# A helical minibinder against a PTS sugar transporter subunit IIA

The starting design is a 70-residue minibinder that lays its second helix across PTS sugar transporter subunit IIA from Phyllobacteriaceae, with its first helix touching one edge of the site. All structures and outcomes here are computed predictions, and none has been checked by experiment.

Target sequence: MDILDLLHPRDVYVRKLATAKRPLLRQFADHFADRSRLPPDVVFAALLNRERLGSTGIGNGVALPHAFVHHKPSAALAILQRPIWFRTPDGLPVDIVLAVIWPRDHAMEFMQALSRVCRLLSRSELRENIRCASSPEEVLTRLQDAVDGRPGEPALAMLAGQTRREGRL

Starting design: MEESKEEIREFREMLKSLEKEMEKAKKKLKEASSSNGEKKEAPQEFLVLKFLYVFIKHLLKEAEREREEE

The predicted pose of the binder on its target:
């Protein structure tokens, strides 16, 4: 399972406003809680605890905050209006943030999926393309164009407004 | 318990493989510096490998702790 397959237009934010890492992680926790039965404080604590082990920034303005929670895989992507400090090893602030929550009992699958998306977001052309996108749908289209060979499926999800397999609330 | 031991073994093998890839990426950075070449991809490659290494090392520590508590 690829992390990008978890994203629908409602999971993507363009020109997102966030003042710092901690408030942004709160916003992601609220996002995941709105789509699940998870308490937002549980998700927030999990994201913070992972960050305390070391920055999830991978350089060139990209961070991948993540946590294990008892919930199906879920993701959210924010393209920030202003970059924020994420303690990234290259010393650059972050404006592309892909948050992921995943069940602990599938950690190997998560690591493999995380590796693939890291390689994708290492492409400078793709990062600039999604930074310049004006809508969540445009971000998703540009991500899918970079993957190649998926011409119908992601477009249908964006156009149809598909809901992921989460509890209805 | 056999699944737990297999997971630990797999994480250790992955860490060894990542260490080798990280040394290769370091060498590319050193050579790019010397050649006044393009450095962007090499630095990103090393940072991604480092990120994965730290993550897997954390997972290994968790798996080892869980086994010791049994």
């Amino acid at each position: 399972m690829d992390i990008l397959d978890l994203l629908h237009p409602r999971d993507v934010y363009v020109r997102k406003l966030a003042t710092a890492k901690r408030p942004l992680l709160r916003q992601f926790a609220d996002h995941f809680a709105d789509r699940s039965r998870l308490p937002p404080d549980v998700v927030f604590a999990a994201l913070l605890n992972r960050e305390r082990l070391g920055s999830t920034g991978i350089g060139n303005g990209v961070a991948l905050p993540h946590a294990f929670v008892h919930h199906k895989p879920s993701a959210a992507l924010a393209i920030l209006q202003r970059p924020i400090w994420f303690r990234t090893p290259d010393g650059l602030p972050v404006d592309i943030v892909l948050a992921v929550i995943w069940p602990r009992d599938h950690a190997m699958e998560f690591m493999q999926a995380l590796s693939r998306v890291c390689r994708l977001l290492s492409r400078s052309e793709l990062r600039e393309n999604i930074r310049c996108a004006s809508s969540p749908e445009e971000v998703l289209t540009r991500l899918q164009d970079a993957v190649d060979g998926r011409p119908g499926e992601p477009a249908l999800a964006m156009l149809a407004g598909q809901t992921r397999r989460e509890g209805r609330l | 318990m056999e699944e737990s031991k297999e997971e630990i073994r797999e994480f250790r093998e992955m860490l060894k493989s990542l260490e080798k890839e990280m040394e290769k990426a370091k060498k590319k950075l050193k050579e790019a510096s010397s050649s006044n070449g393009e450095k962007k991809e090499a630095p990103q490659e090393f940072l991604v490998l480092k990120f994965l290494y730290v993550f897997i090392k954390h997972l290994l520590k968790e798996a080892e702790r869980e086994r010791e508590e049994e």

On binder helix 2, L47, V48 and F51 gather around target I58, and F51 also reaches target H66, L114 and C118. Binder L52, F55, I56 and L59 continue along a mostly nonpolar surface that includes target F68, M111 and S115. At either end, binder Q44 hydrogen bonds to target N60 and binder E62 forms a salt bridge with target R104. Helix 1 rests E10, F11 and M14 on target M108.

Each step mutates the working design, meaning the best one so far, and only a predicted gain is carried forward.

## The aromatic side chains

Step 1 combines F11Y, V48R, F51W and F55Y, and the result is a predicted loss. The variant has no reliable pose, so its new contacts are unknown. V48R puts a charge where valine lay against target I58 and C118, F51W enlarges a closely surrounded ring, and the tyrosines add hydroxyls at largely nonpolar contacts. Any of these could be responsible.

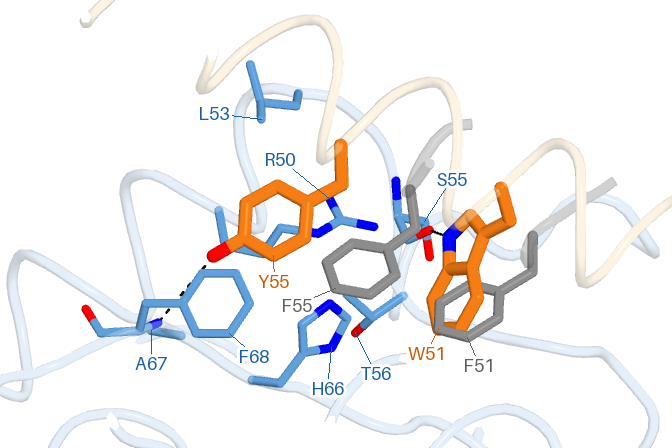
F51W and F55Y near target T56, H66 and F68, with old side chains in gray, new ones in orange and target residues in blue. Dashes in these pictures mark polar contacts in a single prediction; the description keeps to bonds found in a majority of the models.

Step 2, F11V with F55L, also gives a predicted loss. Originally binder F11 touches target M108, and binder F55 spans target H66, F68, F110, M111 and L114. Both replacements are hydrophobic but smaller. Lost packing is possible, but the binder cannot be placed with confidence, and neither mutation can be singled out.

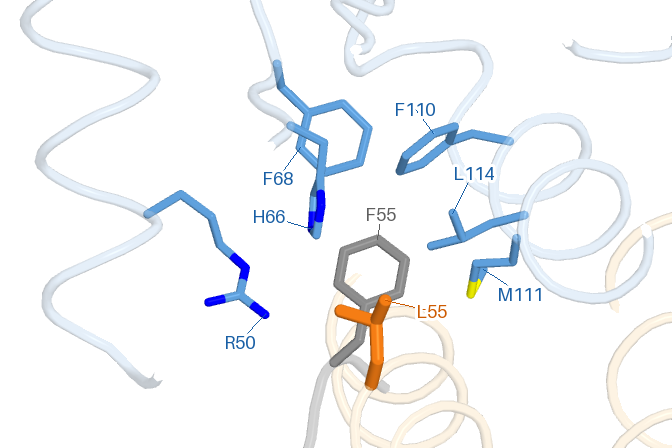
F55L beside target H66, F68, M111 and L114.

## The rim of the site

Step 3 makes E7S and H58Q, with no appreciable predicted change. Serine gives up a glancing contact with target R104, glutamine leans on target L53 as histidine did, and binder L59 picks up target A107. The L53 contact apparently does not require histidine.

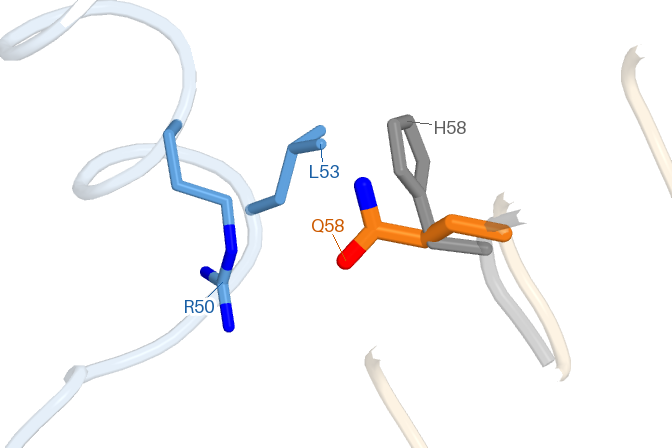
H58Q with target R50 and L53.

In step 4, L47R leaves the prediction about level. Arginine keeps leucine's contacts with target P89 and D90 but loses I58, while binder F51 slips off target L64. Arginine's long aliphatic stem can probably stand in for leucine along this loop, although no salt bridge to D90 appears.

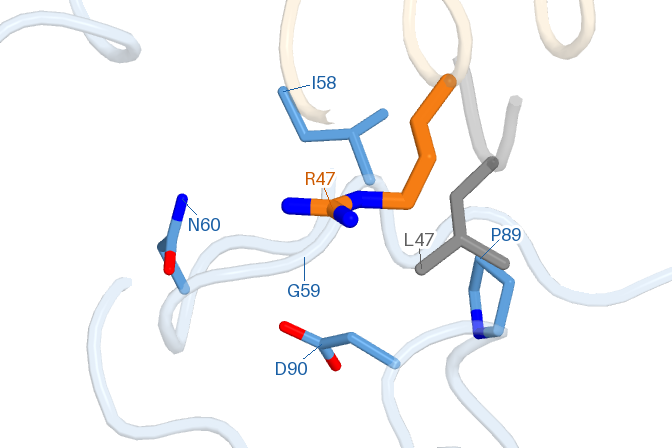
L47R near target I58, P89 and D90.

Step 5 pairs Q44W with L52A and comes out as a predicted loss. Binder Q44 had hydrogen bonded to target N60 and the backbone of I58, and binder L52 had covered target S115. No dependable pose emerges afterward. Tryptophan may fit poorly against the polar loop, alanine may leave a gap, or both.

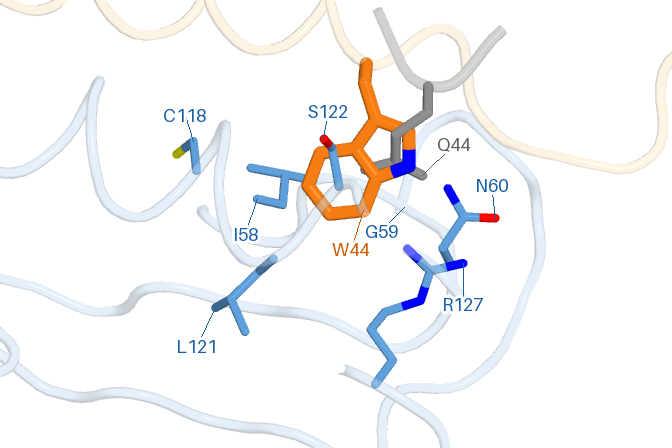
Q44W among target I58, G59, N60 and S122.

## Around target M108 and M111

Step 6 introduces M14F, K20A, G37K and H58R, for a predicted gain. Where methionine touched target M108, binder F14 lies against M111 and S115. Binder F11 also reaches M111, binder L59 meets target A107, and binder E21 forms a salt bridge with target R119. R58 keeps the contact with target L53, though it sits near the like charge of target R50, and positions 20 and 37 make no lasting contact before or after.

My reading is that the phenyl ring helps helix 1 engage more of the target, but this step does not isolate it. All four mutations enter the working design.

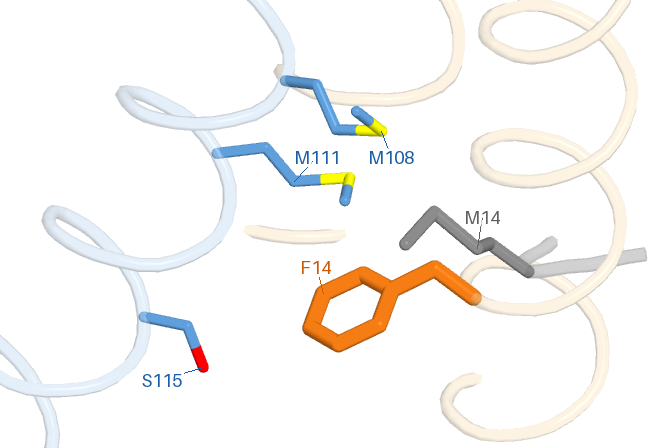
M14F beside target M108, M111 and S115.

Step 7 is I56A alone, and it brings another predicted gain. Alanine only grazes target M111, which isoleucine had packed against. Meanwhile binder L59 gains M111 and binder F14 adds target M108 and Q112, at the cost of F51's contact with target L64 and L59's with target A107. Removing a branched side chain may let its neighbors settle around M111, and alanine also favors a helix. A56 is kept.

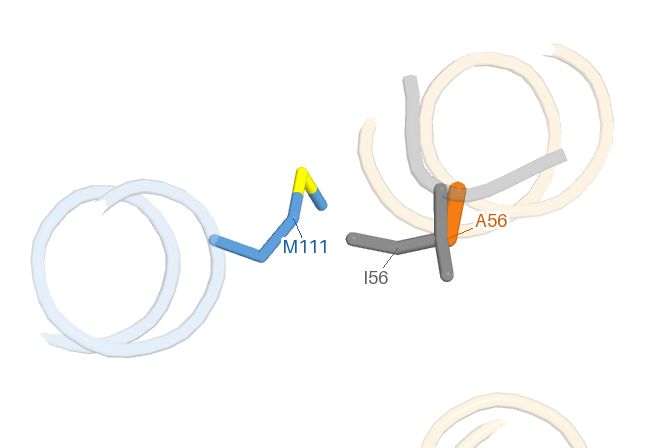
I56A next to target M111.

## Along the face of helix 2

With E7M and F55H in step 8, the prediction holds about steady. Methionine loses the salt bridge that E7 makes with target R104 in the working design. Histidine retains target H66 and M111, adding a hydrogen bond to H66, but lets go of F68, F110 and L114. Binder Q44 also bonds to the backbone of target I58. The new polar contacts may offset the lost ones, or F55's broad packing may matter less than it appears to.

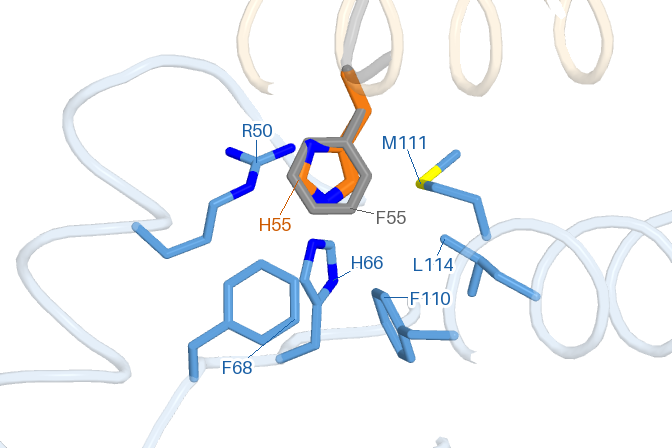
F55H among target H66, F68, F110 and M111.

Step 9 applies L52N, F55L, L59M and E62N, and the predicted loss is large. Binder L52 by now touches target M111, L114 and S115, of which asparagine keeps only S115. L55 retains just M111, whereas M59 spreads onto target A107 and F110. Position 62 brushes target R104 either way. Thinner hydrophobic cover over L114 is a plausible cause, though the four mutations cannot be separated.

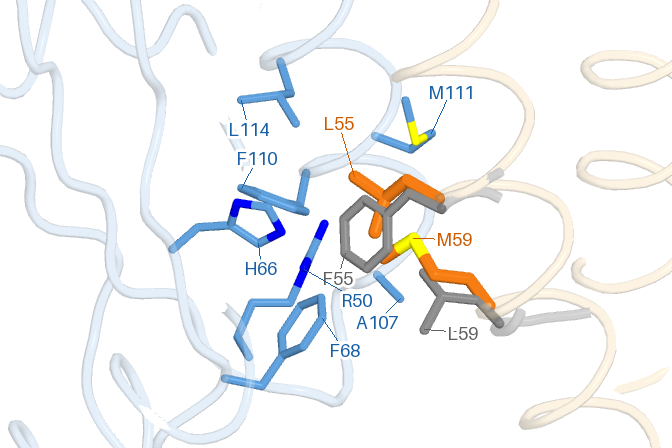
F55L and L59M near target F68, A107, F110 and M111.

Step 10, Q44H, is essentially neutral in the prediction. Glutamine here hydrogen bonds to target N60, R127 and the G59 backbone, and also touches S122. Histidine holds on to N60 alone, while binder A56 closes up on target M111. This suggests that the wider network is dispensable. The working design keeps Q44.

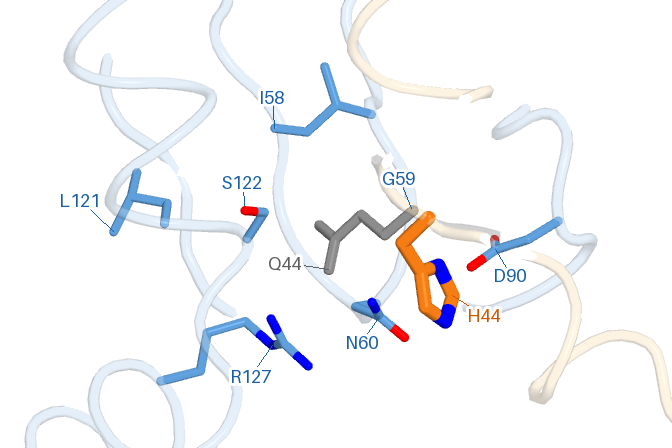
Q44H with target G59, N60, S122 and R127.

Step 11 combines L49D and R58Y and yields neither a clear predicted gain nor a loss. Aspartate turns a marginal contact with target R119 into a salt bridge, but binder E21 loses its own bridge to that arginine, which looks like a simple exchange of partners. Tyrosine rests on target L53, as histidine, glutamine and arginine all do. Among other shifts, binder F55 trades target L114 for R50 and L53, and binder F14 leaves target Q112.

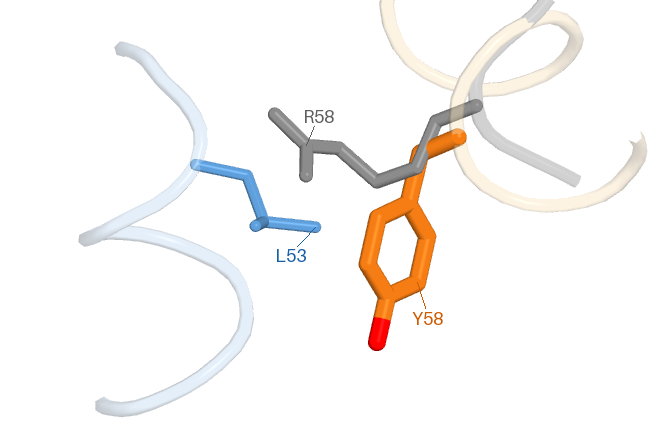
R58Y beside target L53.

## Facing target L114 and S115

Step 12 makes the single mutation L52D and produces a large predicted loss. Leucine had fitted against target M111, L114 and S115, and with aspartate there is no trustworthy pose. Burying a carboxylate on that surface would mean stripping away its water without supplying a countercharge, a likely reason for the loss.

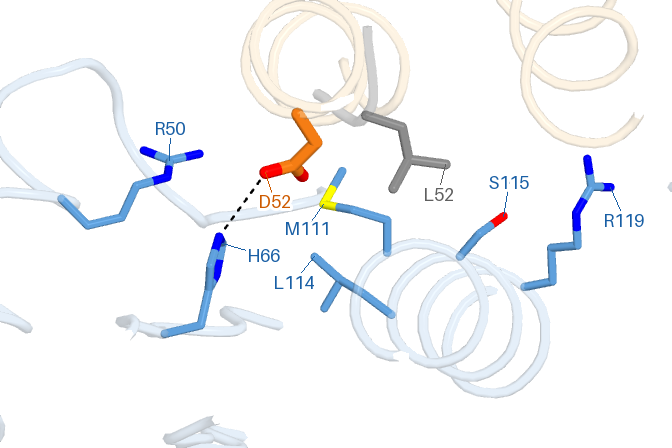
L52D near target M111, L114 and S115.

Step 13 tries L52Y, and again a large predicted loss follows. The pose is too uncertain to read contacts from. Tyrosine offers plenty of nonpolar surface, so its long, rigid ring or its hydroxyl probably fails to fit the space that leucine fills. Together with the alanine, asparagine and aspartate variants, this points to a need for both the size and the nonpolar character of leucine.

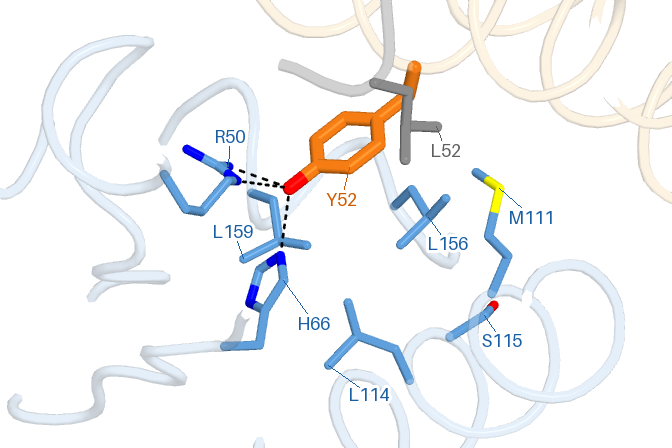
L52Y among target H66, M111, L114 and S115.

## The target loops and the neighboring core

Step 14 brings together F14L, L47I, L49G and L59M, ending in a predicted loss. L14 keeps target M108 but drops M111 and Q112. I47 adds target I58 and D90, G49 loses a faint touch on target R119, and M59 swaps target M111 for A107. The salt bridge from binder E21 disappears, and binder F51 trades target L114 for L64. Reduced cover of M111 could explain the result, as could a flexible glycine within the helix.

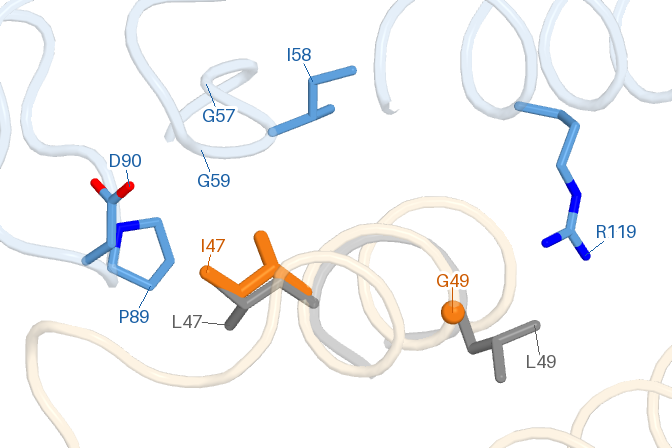
L47I and L49G with target I58, P89, D90 and R119.

Step 15 pairs L47N with F55T, and the outcome is a predicted gain. Asparagine touches target P89 just as leucine did. Threonine keeps only target M111, giving up H66, F68, F110 and L114, while binder A56 now sits against M111.

The contacts do not explain this gain. A smaller residue at 55 might let the helix seat better, but N47 could also contribute. The result does show that an aromatic ring at 55 is optional, so the earlier losses involving F55L may owe much to the accompanying mutations. Both N47 and T55 join the working design.

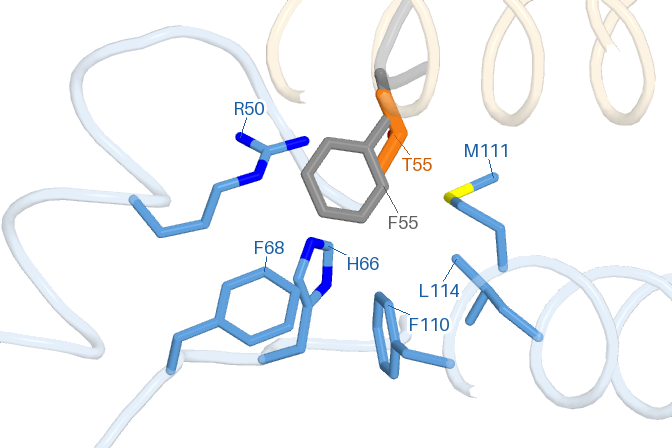
F55T beside target H66, F68, M111 and L114.

Step 16 repeats Q44H in this new background, with little predicted difference. Histidine preserves glutamine's hydrogen bond to target N60, adds one to S122, and extends its packing to I58 and G59. The same mutation narrowed the contacts in step 10 with a similar outcome, so a longer list of contacts need not mean a better design. Q44 stays.

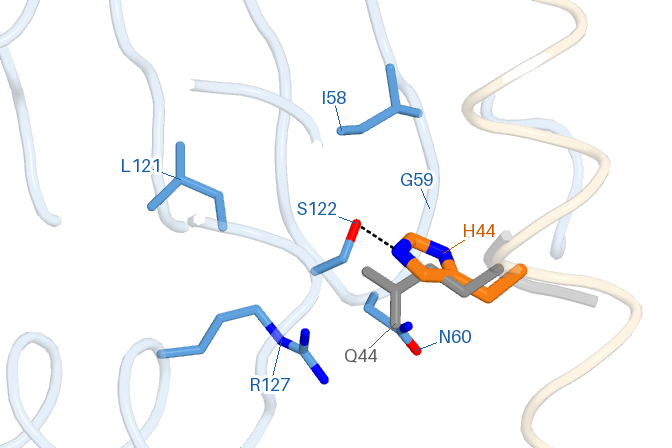
Q44H near target I58, G59, N60 and S122.

## What the target wants from a binder

The best design overall comes from step 15. It carries M14F, K20A, G37K, L47N, F55T, I56A and H58R, has a confidently modelled interface, and represents a large predicted gain over the start.

Final design: MEESKEEIREFREFLKSLEAEMEKAKKKLKEASSSNKEKKEAPQEFNVLKFLYVTAKRLLKEAEREREEE

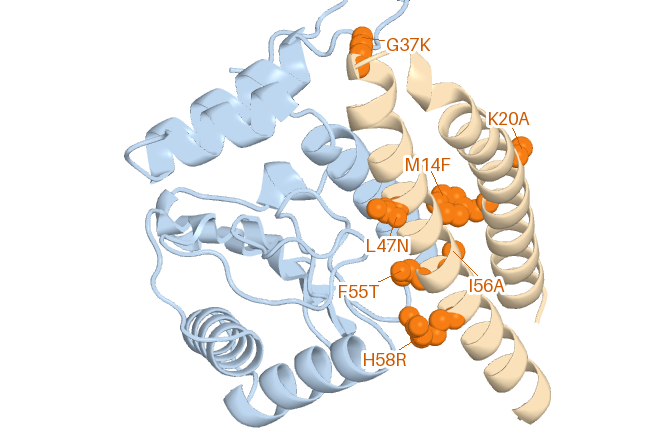
The whole final complex, with the target in pale blue, the binder in pale orange and side chains that differ from the start as orange spheres.

The predictions favor a well-fitted hydrophobic surface against the target helix running from A107 to C118. The clearest preference is for leucine at binder position 52, against target M111, L114 and S115. Binder V48 and F51 cover target I58 and C118, and phenylalanines at 11 and 14 cover target M108 and M111, although these four positions are only ever changed alongside others. Close to M111, the favored arrangement is a small alanine at 56, flanked by threonine at 55 and leucine at 59.

The rim is more permissive. Glutamine or histidine at 44 supplies a hydrogen bond to target N60, and positions 47 and 58 accept varied side chains. Acidic residues meet the target's arginines in the final model, with binder E21 at R119 and binder E62 and E66 at R104, though their individual value is untested.

The predictions argue most strongly against aspartate or tyrosine at 52, and they also disfavor the bulkier isoleucine at 56. On the weaker evidence of combined mutations, they discourage shrinking the helix 1 phenylalanines, adding charge or bulk at 48 and 51, and putting glycine in the middle of the binding helix.